# Minibinder design against an Anaerocolumna YmaF family protein

Target, a YmaF family protein from Anaerocolumna: MHLSNLGGSNLSGNNYNKNNNNCSRKQSHTHEYLGSVKVADRDDPHTHRFAGVTGEALPLPNGSHFHELENRTDFFDEHFHLMCTKTGPAISVGNDRHVHFVKGMTSVDDNHCHNFQFATLIEDPIGD

Starting binder: MSSKEYLKQRAIEAAEEALSLSGLSDEEVDFFEKLADEFEFDDEEDVDTFVNMFSAIIRRRLR

Structure prediction before any mutation:
């Protein structure tokens, strides 16, 4: 039986406090997203589709938060692009739910890139 | 009316029809406006994209 404490980077993690294990331990959240990039490539106008889930919430100085996302578009027209970006801050949609707006550009592949803009879905995968 | 304001108004009307709602709550209108300020409307395809995006978010929240 192996109970590896290799994940116990306690010495490098500074203080060994187990995340203040008091039942109020905060769980982060993620958001689903999907969309299409904007049309690009003047010689061969086309678009690509994407879908994914963001990373966990990361704090902003103003008390809001953001997420990171990494993804690739679909393979279309003999190529795909990578997406690696950060969302904007939380935008409330009511009923204590929120989304994030994302704006950016894909990697350059096949001598072009695509702009994209979208909002995530809410942080609750079922909704209610 | 500017192009953005026109497209935004069209998006409001389409979203209300798509959601079968008589109107949006104050919070939903505020959300719509914030989202529309972030979104860049260049053509009619962008209107459809925005409305679908807004509708998907609201439908997930409602039911």
């Amino acid at each position: 039986m192996h109970l590896s404490n290799l994940g116990g980077s306690n010495l490098s993690g500074n203080n060994y406090n187990k995340n203040n294990n008091n039942c109020s331990r905060k769980q982060s959240h993620t958001h689903e997203y999907l969309g299409s990039v904007k049309v690009a490539d003047r010689d061969d106008p086309h678009t690509h589709r994407f879908a994914g889930v963001t990373g966990e919430a990361l704090p902003l100085p103003n008390g809001s938060h953001f997420h990171e996302l990494e993804n690739r578009t679909d393979f279309f027209d003999e190529h795909f692009h990578l997406m690696c970006t950060k969302t904007g801050p939380a935008i409330s949609v009511g009923n204590d739910r929120h989304v994030h707006f994302v704006k950016g550009m894909t990697s350059v592949d096949d001598n072009h890139c695509h702009n994209f803009q979208f909002a995530t879905l809410i942080e609750d995968p079922i909704g209610d | 009316m500017s192009s953005k304001e026109y497209l935004k108004q069209r998006a409001i009307e389409a979203a209300e029809e798509a959601l079968s709602l008589s109107g949006l709550s104050d919070e939903e209108v505020d959300f719509f406006e914030k989202l529309a300020d972030e979104f860049e409307f260049d053509d009619e395809e962008d209107v459809d994209t925005f409305v679908n995006m807004f509708s998907a978010i609201i439908r997930r929240r409602l039911r």

All structures and binding outcomes described here are computed predictions, not measurements.

## The binder loop near target F101

The first variant adds F39N and R60F to the starting design, the initial reference, and ranks far worse. No reliable binding pose emerges. In the reference, loop residue F39 lies against target F101 and Q117, while R60 in helix 3 pairs with target E32 and touches I122. Swapping a ring for a small polar amide may undo the loop's packing, but either substitution could be responsible.

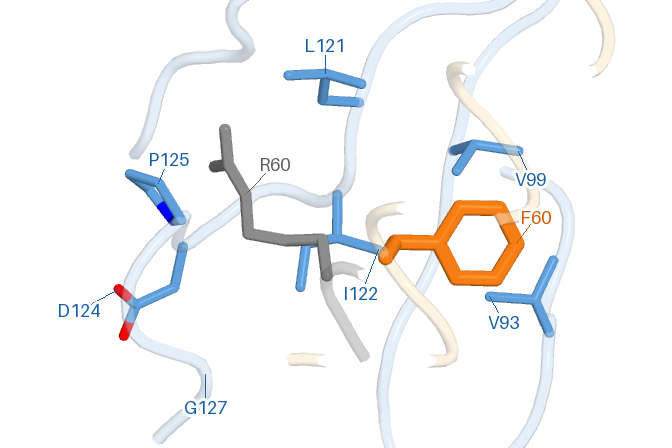
R60F near target L121 and I122, with the old side chain gray, the new one orange and target residues blue. In every panel, a dashed line is a polar contact in that particular model; only those that persist from model to model count as bonds in the text.

E38P with F39I is predicted to be very harmful, and again the binder cannot be placed with confidence. Both original residues rest on target F101. Proline may distort the end of helix 2, and branched isoleucine lacks the flat face of phenylalanine.

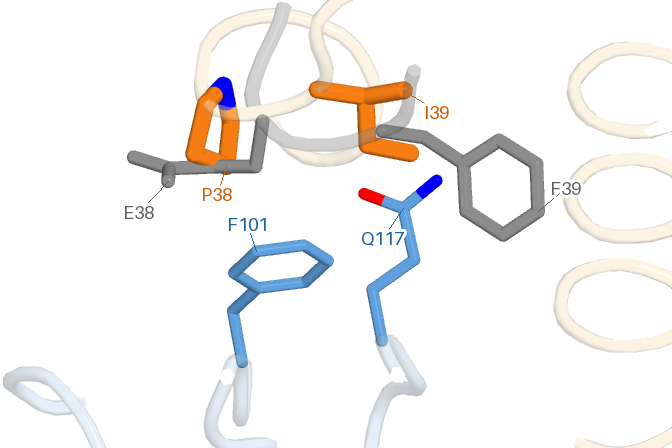
E38P and F39I with target F101 and Q117.

The pair F39H and A56E is predicted to be harmless, though no gain, so the reference stays. H39 keeps the contacts with target F101 and Q117, suggesting that another flat ring can serve here. In helix 3, E56 reaches target L121, which alanine only grazed.

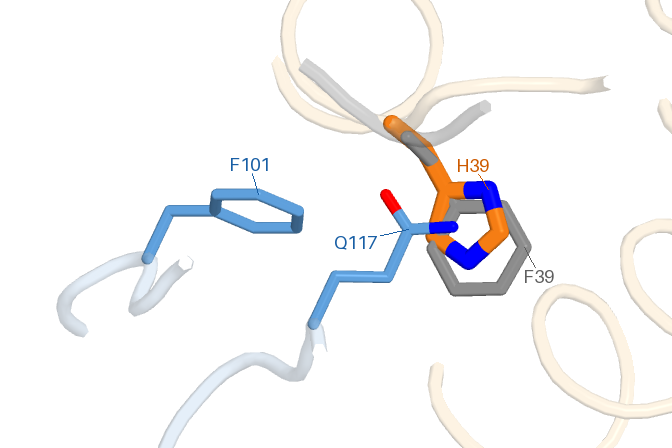
F39H beside target F101 and Q117.

Combining E40H and M53L is computed to be strongly unfavorable and yields no dependable pose. The reference's E40 forms a salt bridge with target K103 and a backbone hydrogen bond to Q117, while M53 lies on target F118 and A119. The loop's charge and the shape of a helix 3 contact change together, so their effects cannot be separated.

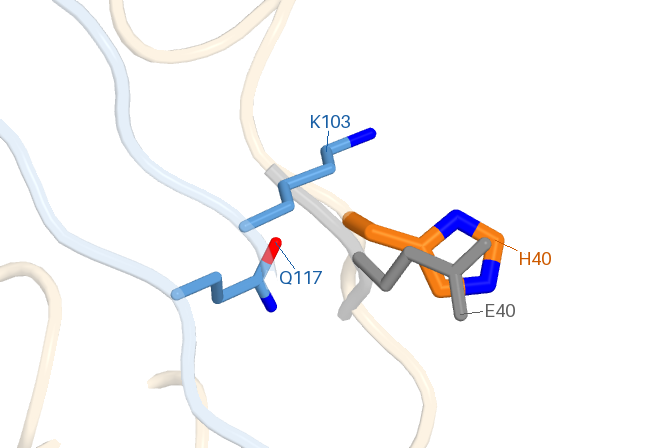
E40H with target K103 and Q117.

## The helices along target V93

A variant carrying F31L and E44A ranks level with the reference and is not kept. F31 in helix 2 spans target I91, V93 and V99, whereas the smaller leucine holds only V93. Binder E27 and L35 also lose their contacts with target G94 and F101. Position 44 has no lasting contact in either form. The full reach of F31 appears dispensable.

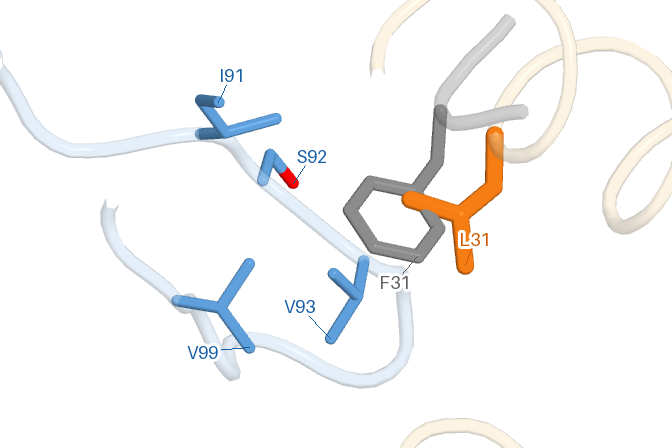
F31L among target I91, V93 and V99.

Together, E28R, D42F and R61A rank much worse, leaving the pose uncertain. In the reference, E28 only brushes target V93, D42 pairs with target K38, and R61 lies against V93. A charge reversal, a lost acid and a shortened side chain arrive at once, and none can be singled out.

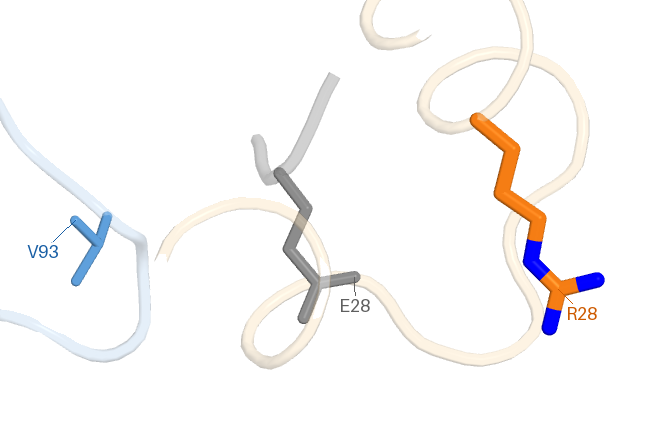
E28R near target V93, with the variant laid onto the earlier design's pose.

E27K plus I57V is predicted to be harmful. Lysine still meets target G94, as glutamate did. In helix 3, however, I57 sat firmly on target V99, and the shorter valine only skims V99, A119, T120 and L121. Looser hydrophobic packing is a plausible cause, although the charge reversal may contribute.

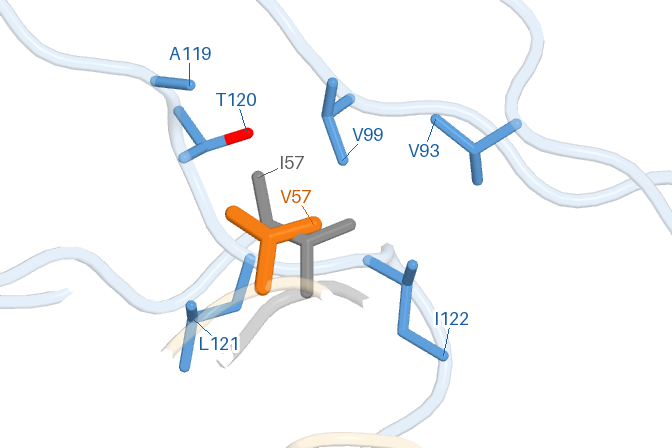
I57V among target V99, A119, T120 and L121.

## The end of helix 3 and its neighbors

Introducing D42I and R60A leaves the ranking essentially unchanged. The salt bridges to target K38 and E32 both disappear, and A60 hardly reaches target I122. Meanwhile binder E45 settles against target K38 and hydrogen-bonds to the backbone of V39. This may compensate, and neither original bridge looks essential.

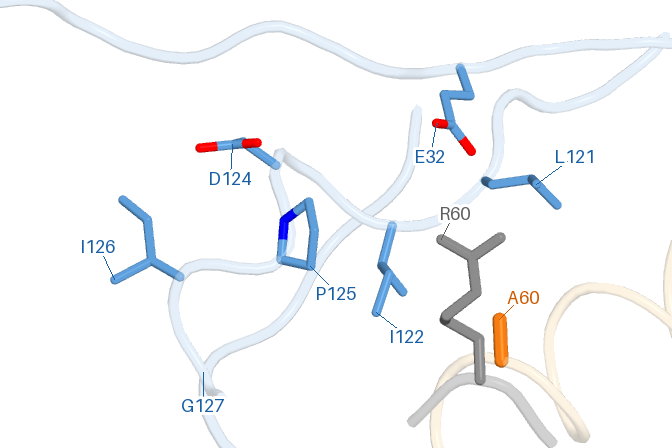
R60A near target E32 and I122.

E27Y and R61I are jointly computed to be neutral. Y27 retains the contact with target G94, and I61 keeps target V93 while adding I122. A hydrophobic side chain fits between these nonpolar residues, but brings no evident advantage.

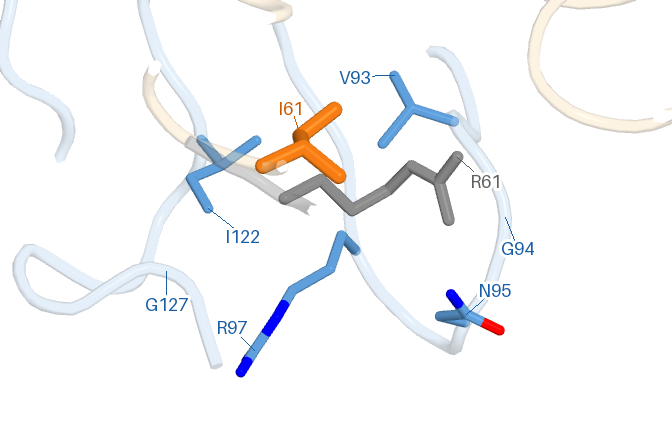
R61I with target V93 and I122.

The variant with R60M and R61F also ranks about the same as the reference. M60 gives up the bridge to target E32 and lies on L121 and I122. F61 spreads over target V93, G94, N95 and R97, while binder L35 leaves target F101. Broader contact at the helix end does not in itself improve the prediction.

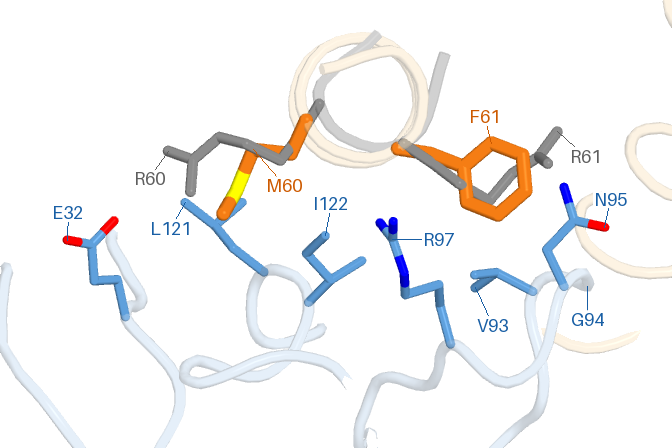
R60M and R61F with target E32, V93, R97, L121 and I122.

Pairing F31Y with I57M is predicted to be very harmful. M57 still rests on target V99, but Y31 exchanges target I91 and V99 for S92, keeping V93. Binder E27, K34 and L35 lose their former partners, with L35 moving to target I91. The added hydroxyl may suit this nonpolar patch poorly and shift helix 2, or flexible methionine may support the interface less well than isoleucine.

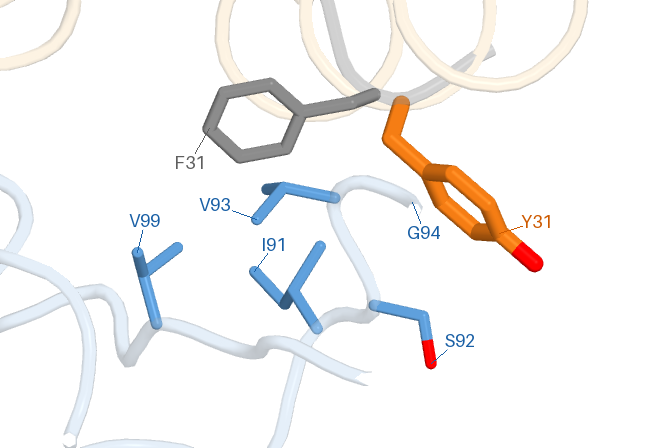
F31Y with target I91, S92, V93 and V99.

For E27D with R60H, the computed effect is neutral, and the starting design remains the reference. The shorter D27 nearly loses target G94. H60 replaces the bridge to target E32 with packing on L121 and I122 and a hydrogen bond to the I122 backbone, showing another way to engage this loop.

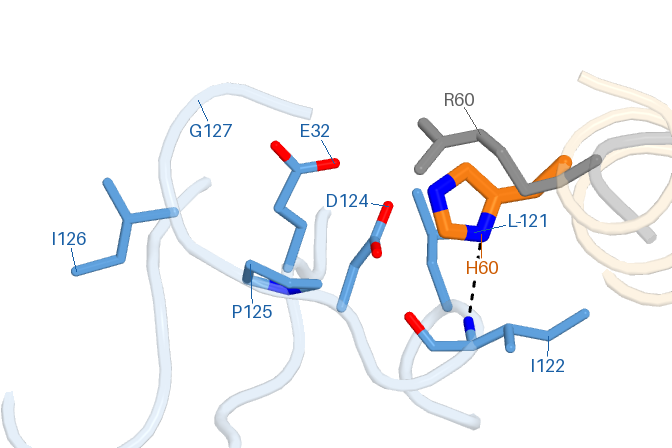
R60H near target E32, L121 and I122.

## Helix 2 and the target's K38 loop

F31L with T49N ranks better and becomes the new reference. As before, L31 holds only target V93, and binder E27 and L35 lose G94 and F101. In helix 3, T49 had no stable partner, while N49 lightly touches target S36 and V37. Since F31L was neutral alongside E44A, T49N is the likelier source of the gain, though such faint contacts do not explain it.

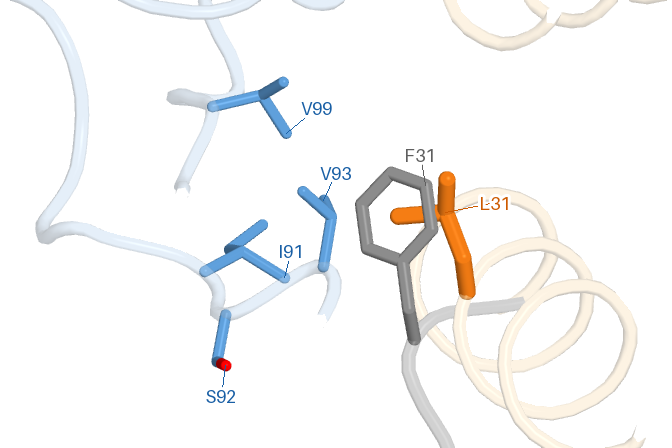
F31L beside target I91, V93 and V99.

On this background, E38Q and E40L are predicted to be harmless but are not adopted. Q38 stays on target F101, and L40 preserves the hydrogen bond to target Q117, which uses the binder's backbone and so needs no particular side chain. Binder D42 releases target K38, while E45 engages K38 and the V39 backbone.

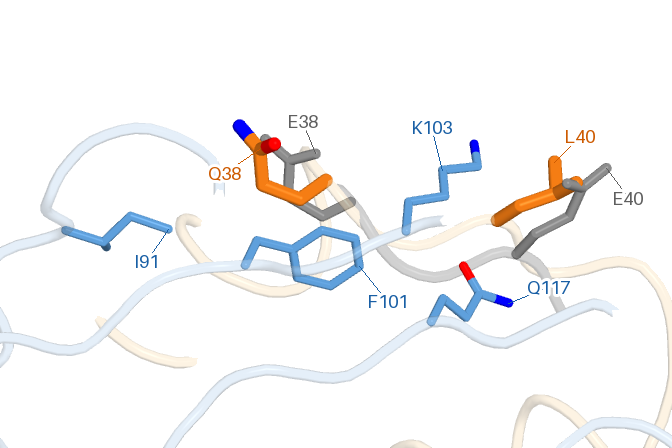
E38Q and E40L with target F101, K103 and Q117.

The combination of E38V and D46Y is computed to be highly unfavorable. V38 still touches target F101, but Y46 in helix 3 merely lies against target K38, where aspartate formed a salt bridge. This charge pair may matter more than the one made by binder D42. Valine's weak tendency to form helices is another possible cost.

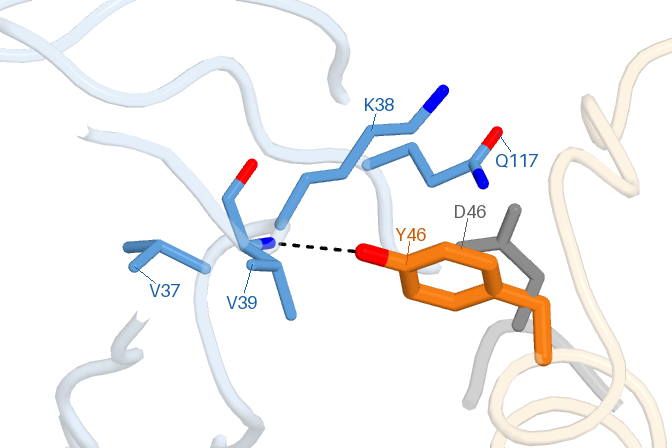
D46Y beside target K38.

## Around target F118 and A119

M53H together with R60Q is predicted to be helpful, and both are carried forward. H53 keeps the packing on target F118 and now hydrogen-bonds to the A119 backbone. Q60 trades the bridge to target E32 for contact with L121 and I122, including a hydrogen bond to the I122 backbone. Both side chains can thus pack while satisfying a polar backbone group, though neither is tested alone.

Elsewhere, binder F39 gains target F118, and I57 loses target L121. Binder D43 takes over from D42 in pairing with target K38, which E45 also touches.

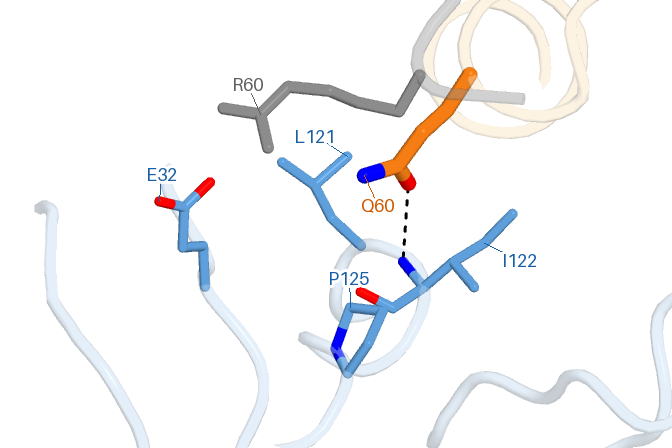
R60Q with target E32, L121 and I122.

Adding L31K and F39H ranks far worse, with no trustworthy pose. L31 had covered target V93, and F39 had covered target F101, Q117 and F118. H39 was tolerated earlier, so suspicion falls on placing a charged lysine against the nonpolar V93. The loop now has an additional partner, however, and histidine may fit less well than before.

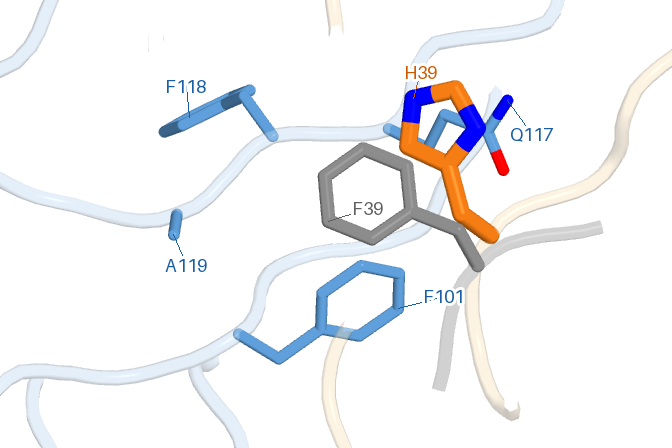
F39H with target F101, Q117 and F118.

The triple substitution E38Q, F54M and A56L is computed to be favorable and becomes the reference. Q38 keeps target F101 but drops I91, and position 54 makes no persistent target contact before or after. L56 packs against target L34, whereas alanine only brushed L121. Binder L35 gains target A119, while H53 loses its hydrogen bond and R61 leaves target V93. The new hydrophobic contacts could account for the gain, but no single substitution is isolated.

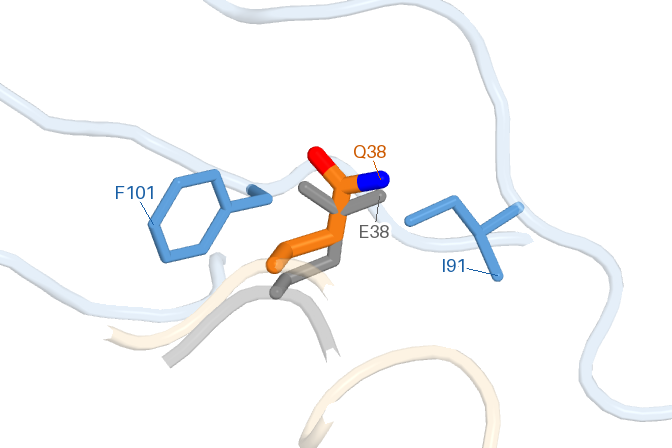
E38Q beside target I91 and F101.

F39Y with R61Y is predicted to be strongly harmful. Y39 retains target F101, Q117 and F118 and adds a hydrogen bond to the A119 backbone. Y61 reaches target V93, R97 and I122, with a backbone hydrogen bond to R97, where arginine only grazed I122. Binder I57 regains target L121, but three links disappear: L35 to target A119, D43 to target K38, and the hydrogen bond from N49 to the target Q117 backbone. Accommodating the tyrosines may cost more than their new contacts return.

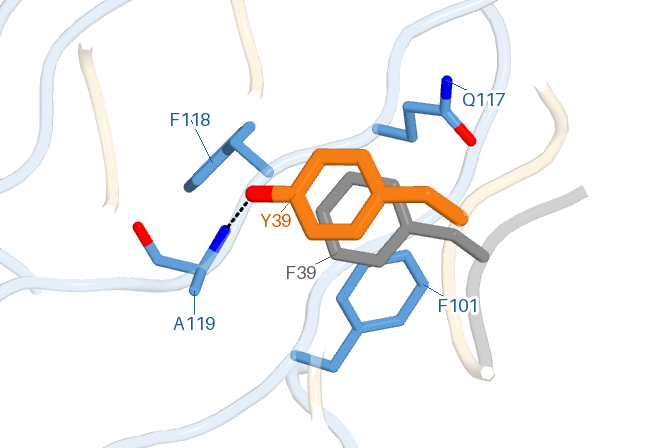
F39Y with target F101, Q117, F118 and A119.

## The whole interface

The best design carries F31L, E38Q, T49N, M53H, F54M, A56L and R60Q. It ranks far better than the start, and its interface is predicted with confidence.

Final binder: MSSKEYLKQRAIEAAEEALSLSGLSDEEVDLFEKLADQFEFDDEEDVDNFVNHMSLIIRQRLR

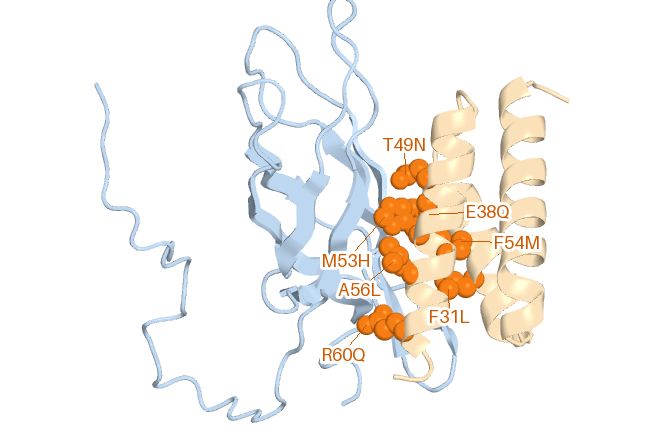
The final complex, with the target pale blue, the binder pale orange and side chains that differ from the start as orange spheres.

## What the target wants

The predictions favor hydrophobic cover over the target's strands. Binder L31 meets target V93, L35 meets I91 and A119, L56 meets L34, and I57 meets V99 and I122. Binder position 39 suits a flat ring against target F101, Q117 and F118, with phenylalanine the safest choice.

Around this patch, the models favor side chains that can pack or hydrogen-bond to the target backbone. Binder Q38 lies on target F101 and H53 on F118, while N49 bonds to the backbone of target Q117 and Q60 to that of I122. Acidic binder residues D43, E45 and D46 gather around target K38, with D46 the most prudent to preserve. The salt bridge from binder E40 to target K103 appears optional, and binder positions 27 and 60 accept varied chemistry.

The predictions argue against lysine or tyrosine at binder position 31, proline or valine at 38, asparagine, isoleucine or tyrosine at 39, tyrosine at 46, and valine or methionine at 57. Each was tried only alongside another substitution, so these are cautions rather than firm rules. Extra contacts are also no guarantee of a better prediction, especially when established ones are lost in exchange.